An aspartate on a helix of the actinomycete serine/threonine-protein kinase RsbW marks this site, meeting a tyrosine and arginines from the starting nanobody. The site also includes a leucine-rich helix and a stretch of strands.

Target: MEENAPLEREDAQLIEVRTAAIPHVVPTLRTIVADIAMRQDFDLDAVEDLRMAVDEACSMLLPAAADGKLTCVFSWIEGRIEVTVSVLSDEADHGDDTGLSWQLLTALATSARRTVTPADGRYLSRVQLVRESEAAPS

Starting nanobody: QVQLVESGGGLVQAEGSLRLSCLVSGDDFGNKPMGWYRQAPGKQREFVARIIVEFFIRYADSVRGRFTISKDNSKKTLYLQMGSLQPEDTAVYYCRLSKKRSYWGQGTQVTVSS

Here is the predicted structure of the unmutated complex.
Amino acid sequence: MEENAPLEREDAQLIEVRTAAIPHVVPTLRTIVADIAMRQDFDLDAVEDLRMAVDEACSMLLPAAADGKLTCVFSWIEGRIEVTVSVLSDEADHGDDTGLSWQLLTALATSARRTVTPADGRYLSRVQLVRESEAAPS
Amino acid sequence: QVQLVESGGGLVQAEGSLRLSCLVSGDDFGNKPMGWYRQAPGKQREFVARIIVEFFIRYADSVRGRFTISKDNSKKTLYLQMGSLQPEDTAVYYCRLSKKRSYWGQGTQVTVSS
Repeated sequence: MEENAPLEREDAQLIEVRTAAIPHVVPTLRTIVADIAMRQDFDLDAVEDLRMAVDEACSMLLPAAADGKLTCVFSWIEGRIEVTVSVLSDEADHGDDTGLSWQLLTALATSARRTVTPADGRYLSRVQLVRESEAAPS
Repeated sequence: QVQLVESGGGLVQAEGSLRLSCLVSGDDFGNKPMGWYRQAPGKQREFVARIIVEFFIRYADSVRGRFTISKDNSKKTLYLQMGSLQPEDTAVYYCRLSKKRSYWGQGTQVTVSS
């Protein structure tokens, strides 16, 4: 069952943002995802859901950014947008699925996942979310 | 397959109240965001209220404080309690269930007389 797999198509478009892990950058990330979604003809609810999902993903990761950096990758094809937010962390904690931010993120996205993998004596902590649009029926 | 059926519309005098219901059949009701939208004659359909999860609800500014959205999971029903109704609230009200795929009901007419 791969319905929730990350976007990996070769024809996907991509924007990568590398920035300081501070709250001030989150409005910029929200603006980028909103612009992508609007240009891909996502409806206004989906655009708002994506904006809020970016907020929640950042809220989960910003406190953990050990080197003060955050990377956000936006990747999309028609009808499908994937956002991956990542930081380097001193902790190998996957987090707690009872958190309100995670509950909200999974309600806003078509699918979401989080991973933690070792990286240079720290841990690469990632939150990936996918939002699909009701496009022309398959 | 999901169907949404709205009910509870009608004619009401200004300052009156109505309660709209949206019954969901066919598919998993549970964890999906739902909302109410409305379309007045000659206007585009507009957002009214949306419930994402129990602790995260959004309202349009024009209805905040007058309308209340809620869900009853056991009855698979979304509600919109509308109070202090004004002629400007006259519209067809639509229920929507959306996440990956979006489903709309056929609408229920609300008419507020002055």

Every structure and binding outcome here is computed, and none is measured. Numbering is sequential along each chain and follows no antibody scheme. Edits are always to the binder.

The first variant combines I52G, V53N and R96K. In CDR2, I52 rests on target L104 and L108, and V53 grazes that helix. In CDR3, R96 forms salt bridges with target D43 and the helical aspartate, D45. There is reason to expect that these edits make binding much weaker. No reliable pose emerges, perhaps because glycine leaves the leucines uncovered.

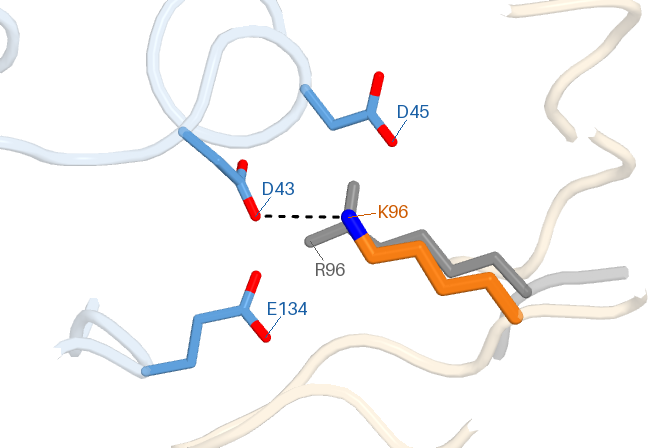
R96K beside target D43, D45 and E134, with the old side chain gray, the new one orange and target residues blue. Dashes in these pictures mark polar contacts in a single prediction; the text goes by what most predictions agree on, which may be fewer bonds.

F56W, R58M and K100G change CDR2 contacts with target M52 and L104 and a CDR3 salt bridge to target E132. Binding is expected to decrease sharply relative to the running best, still the starting design. The binder cannot be placed with confidence, so the cause stays open.

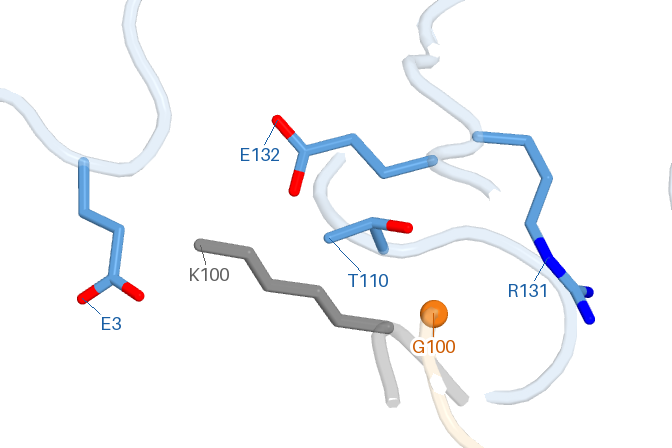
K100G overlaid on the earlier pose, with target E3, T110, R131 and E132.

Next come K32N, F56I and K99A. K32 in CDR1 has no lasting contact, F56 lies on target M52 and L104, and K99 lies along target A109 and T110, hydrogen-bonding to the T106 backbone. When these edits are applied, contact with the target should weaken greatly. The pose is uncertain, but smaller side chains may leave these surfaces bare.

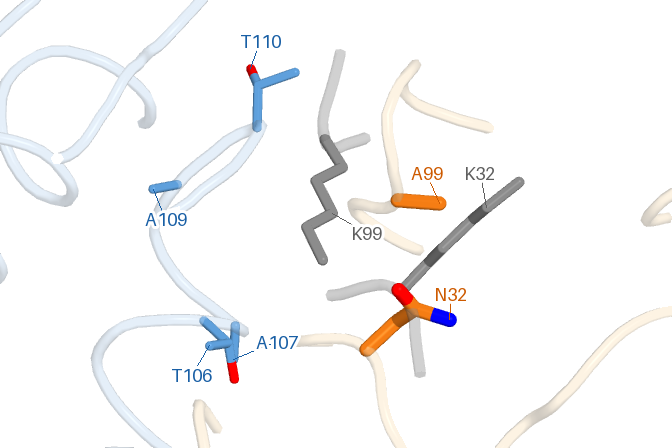
K99A and K32N, with target T106, A107, A109 and T110.

F55W, K99Q and S102I alter a CDR2 ring on target L100, the same lysine, and a CDR3 serine against target E134. The computed result is tighter binding, and this becomes the running best. W55 spreads across target L100, Q103 and L104 and hydrogen-bonds to Q103. I102 meets target D43, while Q99 only skims the strands. The larger ring is a plausible contributor, though its effect is not isolated.

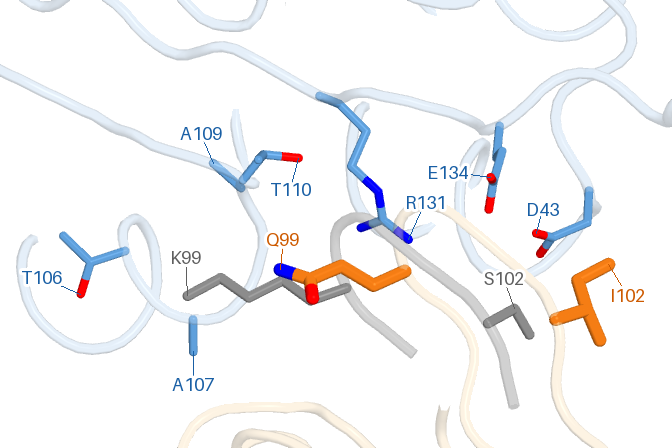
K99Q and S102I, with target D43, T106, A107, A109, T110, R131 and E134.

W55F and I102S reverse the edits at the target's leucine-rich helix and D43, while S98T changes a CDR3 serine brushing target D43, D45 and R131. Predicted binding worsens. F55 loses target Q103, T98 makes no stable contact, and S102 returns to target E134. This suggests that W55, I102 or both contributed to the earlier gain.

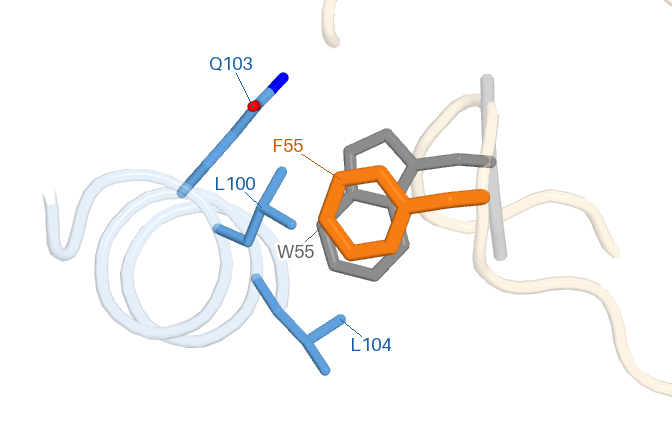
W55F, with target L100, Q103 and L104.

R96K, Q99F and R101E all fall in CDR3, where R96 pairs with target D43 and D45, Q99 skims the strands, and R101 leans on target E134. There is reason to expect stronger binding, and these edits are carried forward. K96 keeps the salt bridges, and E101 hardly reaches target E134. F99 lies against target A109, T110 and R131, with a backbone hydrogen bond to R131. Its ring probably covers surface that glutamine left open, although the edits share the credit.

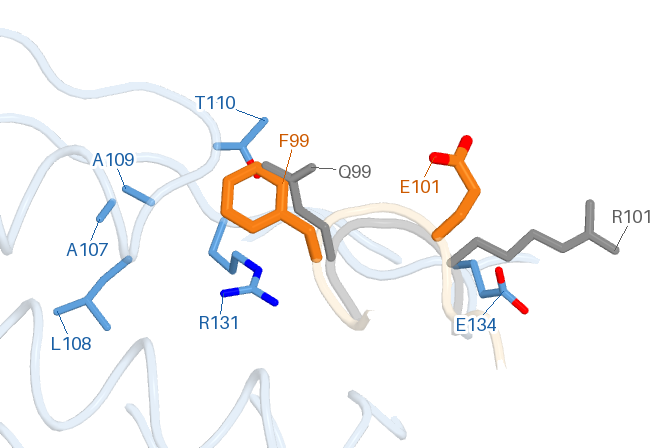
Q99F and R101E, with target A107, L108, A109, T110, R131 and E134.

V53L, S98D and I102V replace a valine grazing target A107, a serine now hydrogen-bonded to target D43, and an isoleucine on target D43 and E134. Binding is expected to fall far below the running best. L53 gains helix contact and D98 pairs with target R131, but D98 also sits near target D43, D45 and D49. Charge repulsion likely outweighs the gains.

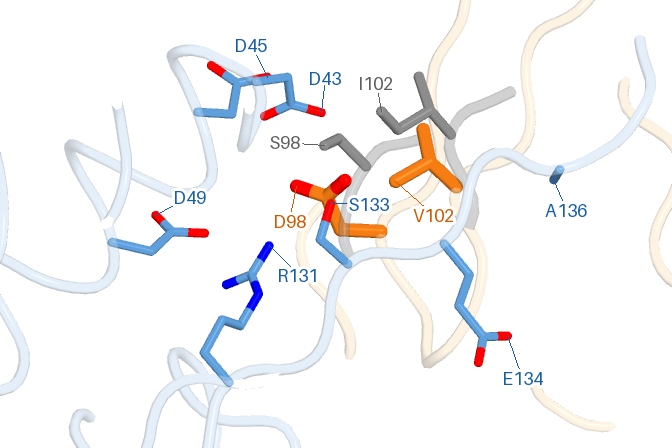
S98D and I102V, with target D43, D45, D49, R131, S133, E134 and A136.

F56L, K96S and F99N remove the ring on target M52 and L104, the charge at target D43 and D45, and the ring on the strands. With these applied, modelled contact weakens severely. No dependable pose results, and lost packing or lost charge pairing could each be responsible.

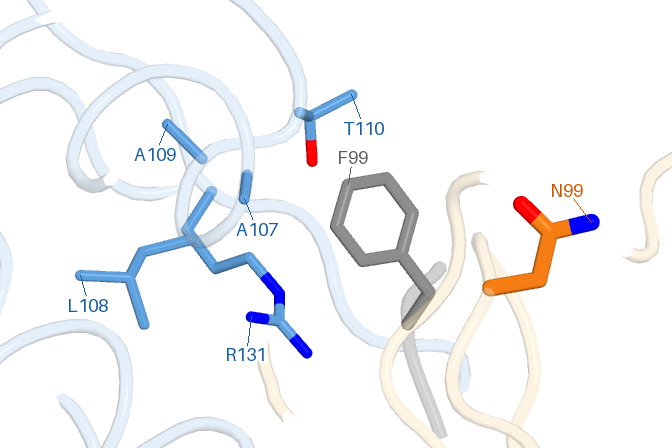
F99N overlaid on the earlier pose, with target A107, L108, A109, T110 and R131.

F56W, K96A and E101S enlarge the ring on target M52 and L104, remove the lysine at the aspartates, and replace a glutamate near target E134. The computation gives much weaker binding, without a settled pose. Lost salt bridges or crowding by tryptophan may explain it.

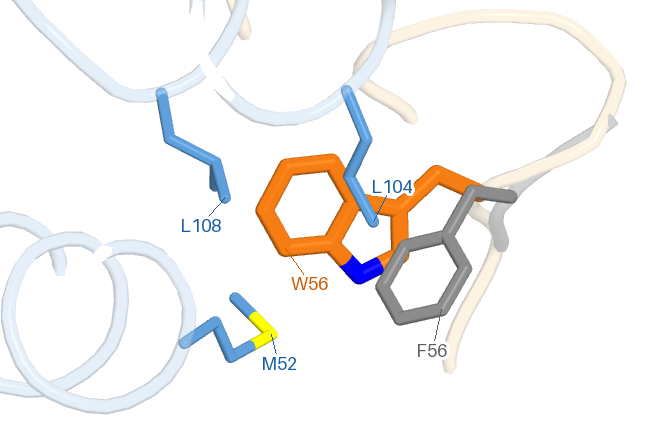
F56W overlaid on the earlier pose, with target M52, L104 and L108.

R50Y, V53L and F99I change the CDR2 arginine paired with target D45 and D49, the valine near target A107, and the ring on the strands. Predicted binding worsens greatly. The placement is unresolved, but a neutral tyrosine cannot replace arginine's salt bridges, which may be part of the cost.

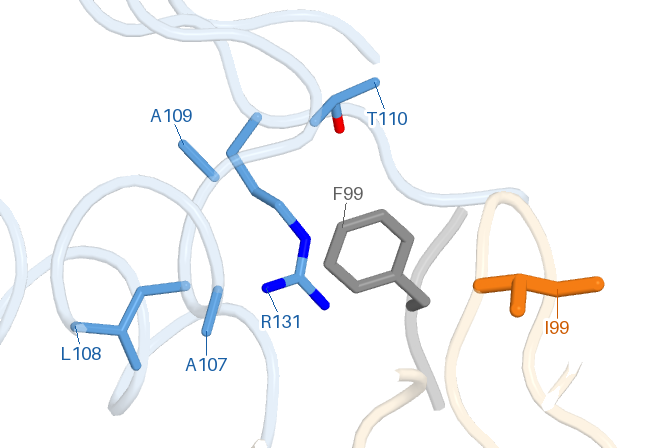
F99I overlaid on the earlier pose, with target A107, L108, A109, T110 and R131.

W55I, F99Q and K100H exchange the rings on the target's leucine-rich helix and strands, along with the lysine paired with target E132. There is reason to expect far weaker binding. I55 retains only target L100, while Q99 and H100 make glancing contact. Reduced packing and the missing salt bridge probably add up.

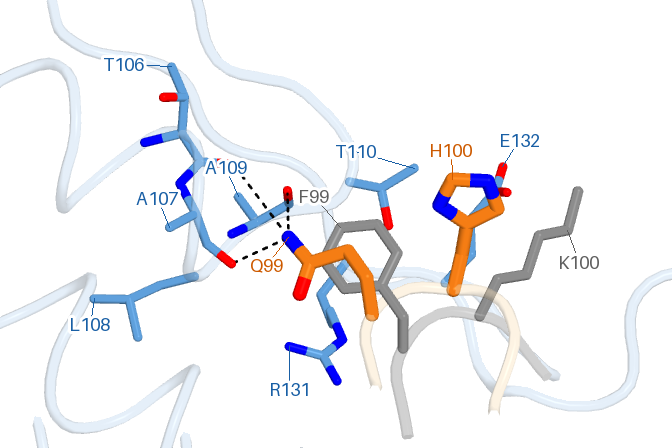
F99Q and K100H, with target T106, A107, L108, A109, T110, R131 and E132.

I52R, F56I and S98R alter the hydrophobic contacts with target M52, L104 and L108 and the serine at target D43 and D45. Binding is expected to decrease steeply relative to the running best. No trustworthy pose is found. Burying a charge against leucines may be costly, and R98 may be too bulky despite its complementary charge.

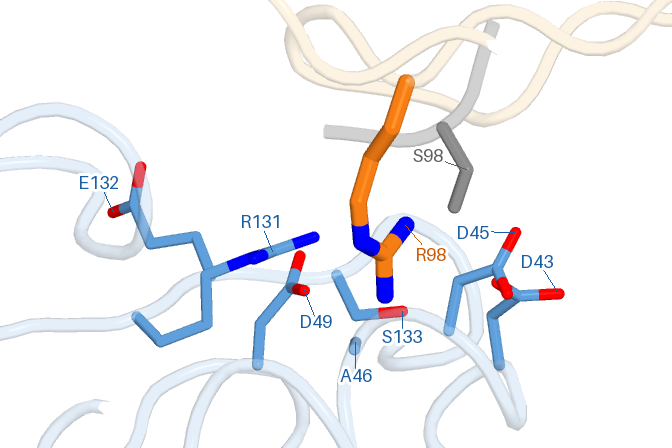
S98R overlaid on the earlier pose, with target D43, D45, A46, D49, R131, E132 and S133.

V53W, W55E and I102Y replace the valine near target A107, the tryptophan on target L100 and L104, and the isoleucine on target D43 and E134. When they are applied, contact should weaken drastically. The model offers no firm placement, though glutamate seems a poor partner for leucines and the new rings may not fit.

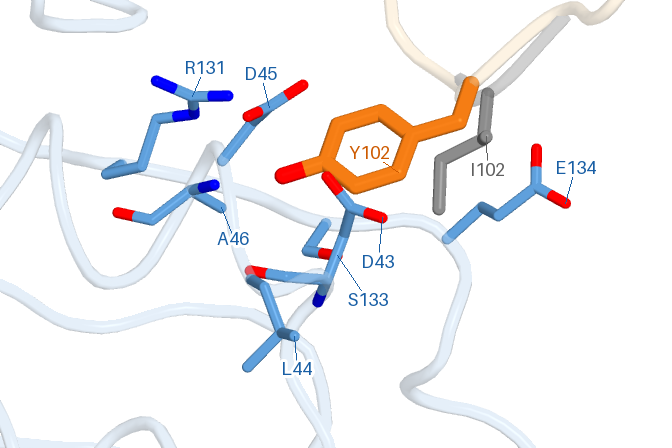
I102Y overlaid on the earlier pose, with target D43, L44, D45, A46, R131, S133 and E134.

F56K, K96R and F99K put lysines in place of the rings on target M52 and the strands, and restore arginine at the aspartates. Computed binding is weaker. K56 still lies on target M52 and L104, R96 keeps the salt bridges, and K99 hydrogen-bonds to the backbone of target T106 and A109. Lysine's long chain may partly stand in for a ring, but neighbouring W55 loses its contact with target L104.

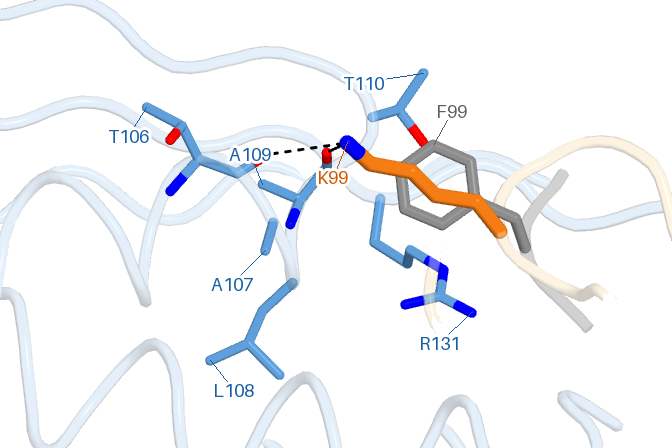
F99K, with target T106, A107, L108, A109, T110 and R131.

F56L, R58E and K100R change the ring on target M52 and L104, the arginine on target E48 and M52, and the lysine at target E132. Predicted binding worsens markedly. R100 preserves the lysine's contacts, so the likelier causes are L56 losing target M52 and E58 bringing negative charge near target E48.

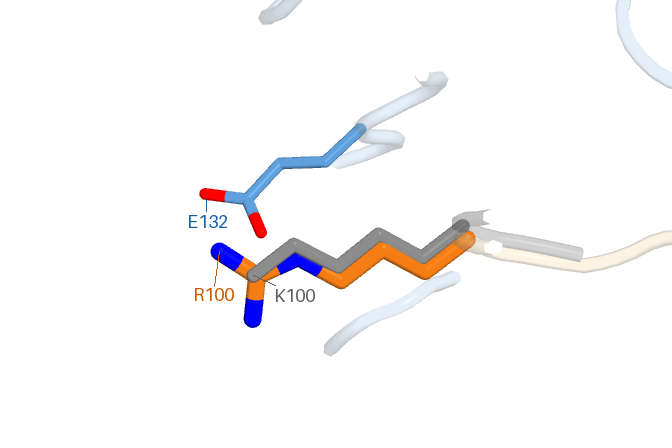
K100R, with target E132.

R58N, F99S and K100S shorten the side chains on target E48 and M52, on the strands, and at target E132. There is reason to expect much weaker binding. The binder shifts and none of the new residues holds a contact, probably because they lack the reach.

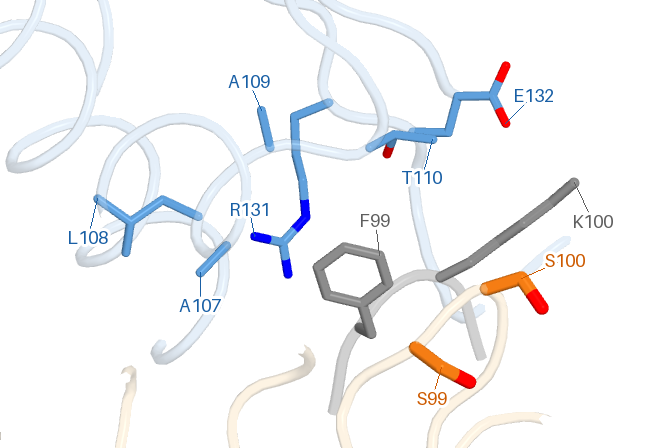
F99S and K100S, with target A107, L108, A109, T110, R131 and E132.

The best design overall carries F55W, R96K, K99F, R101E and S102I. It is predicted to bind far better than the start, with a confidently modelled interface.

Final nanobody: QVQLVESGGGLVQAEGSLRLSCLVSGDDFGNKPMGWYRQAPGKQREFVARIIVEWFIRYADSVRGRFTISKDNSKKTLYLQMGSLQPEDTAVYYCKLSFKEIYWGQGTQVTVSS

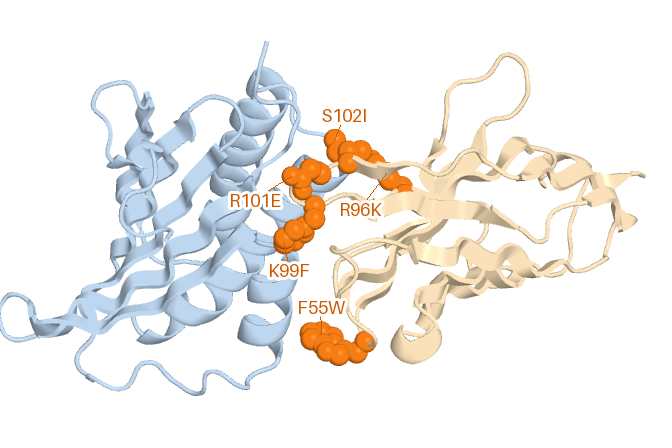
The whole final complex, with the target pale blue, the binder pale orange and side chains that differ from the start as orange spheres.

The predictions favor positive charge against the target's acidic residues: binder R50 and K96 (or R96) at the cluster of D43, D45 and D49, and binder K100 at target E132. Framework Y37 and a small S98 add hydrogen bonds to the cluster. On the helices they favor hydrophobic I52 and aromatic W55 and F56 over target M52, L100, L104 and L108, with R58 beside target E48. They also favor F99 on the strands and I102 against target D43 and E134.

Because every variant combines edits, each preference is an inference. The changes to avoid appear to be acidic residues at binder positions 58 and 98, charge facing the target's leucines, neutral replacements at binder 50, 96 and 100, a larger ring at 56, and loss of the rings at 55, 56 and 99.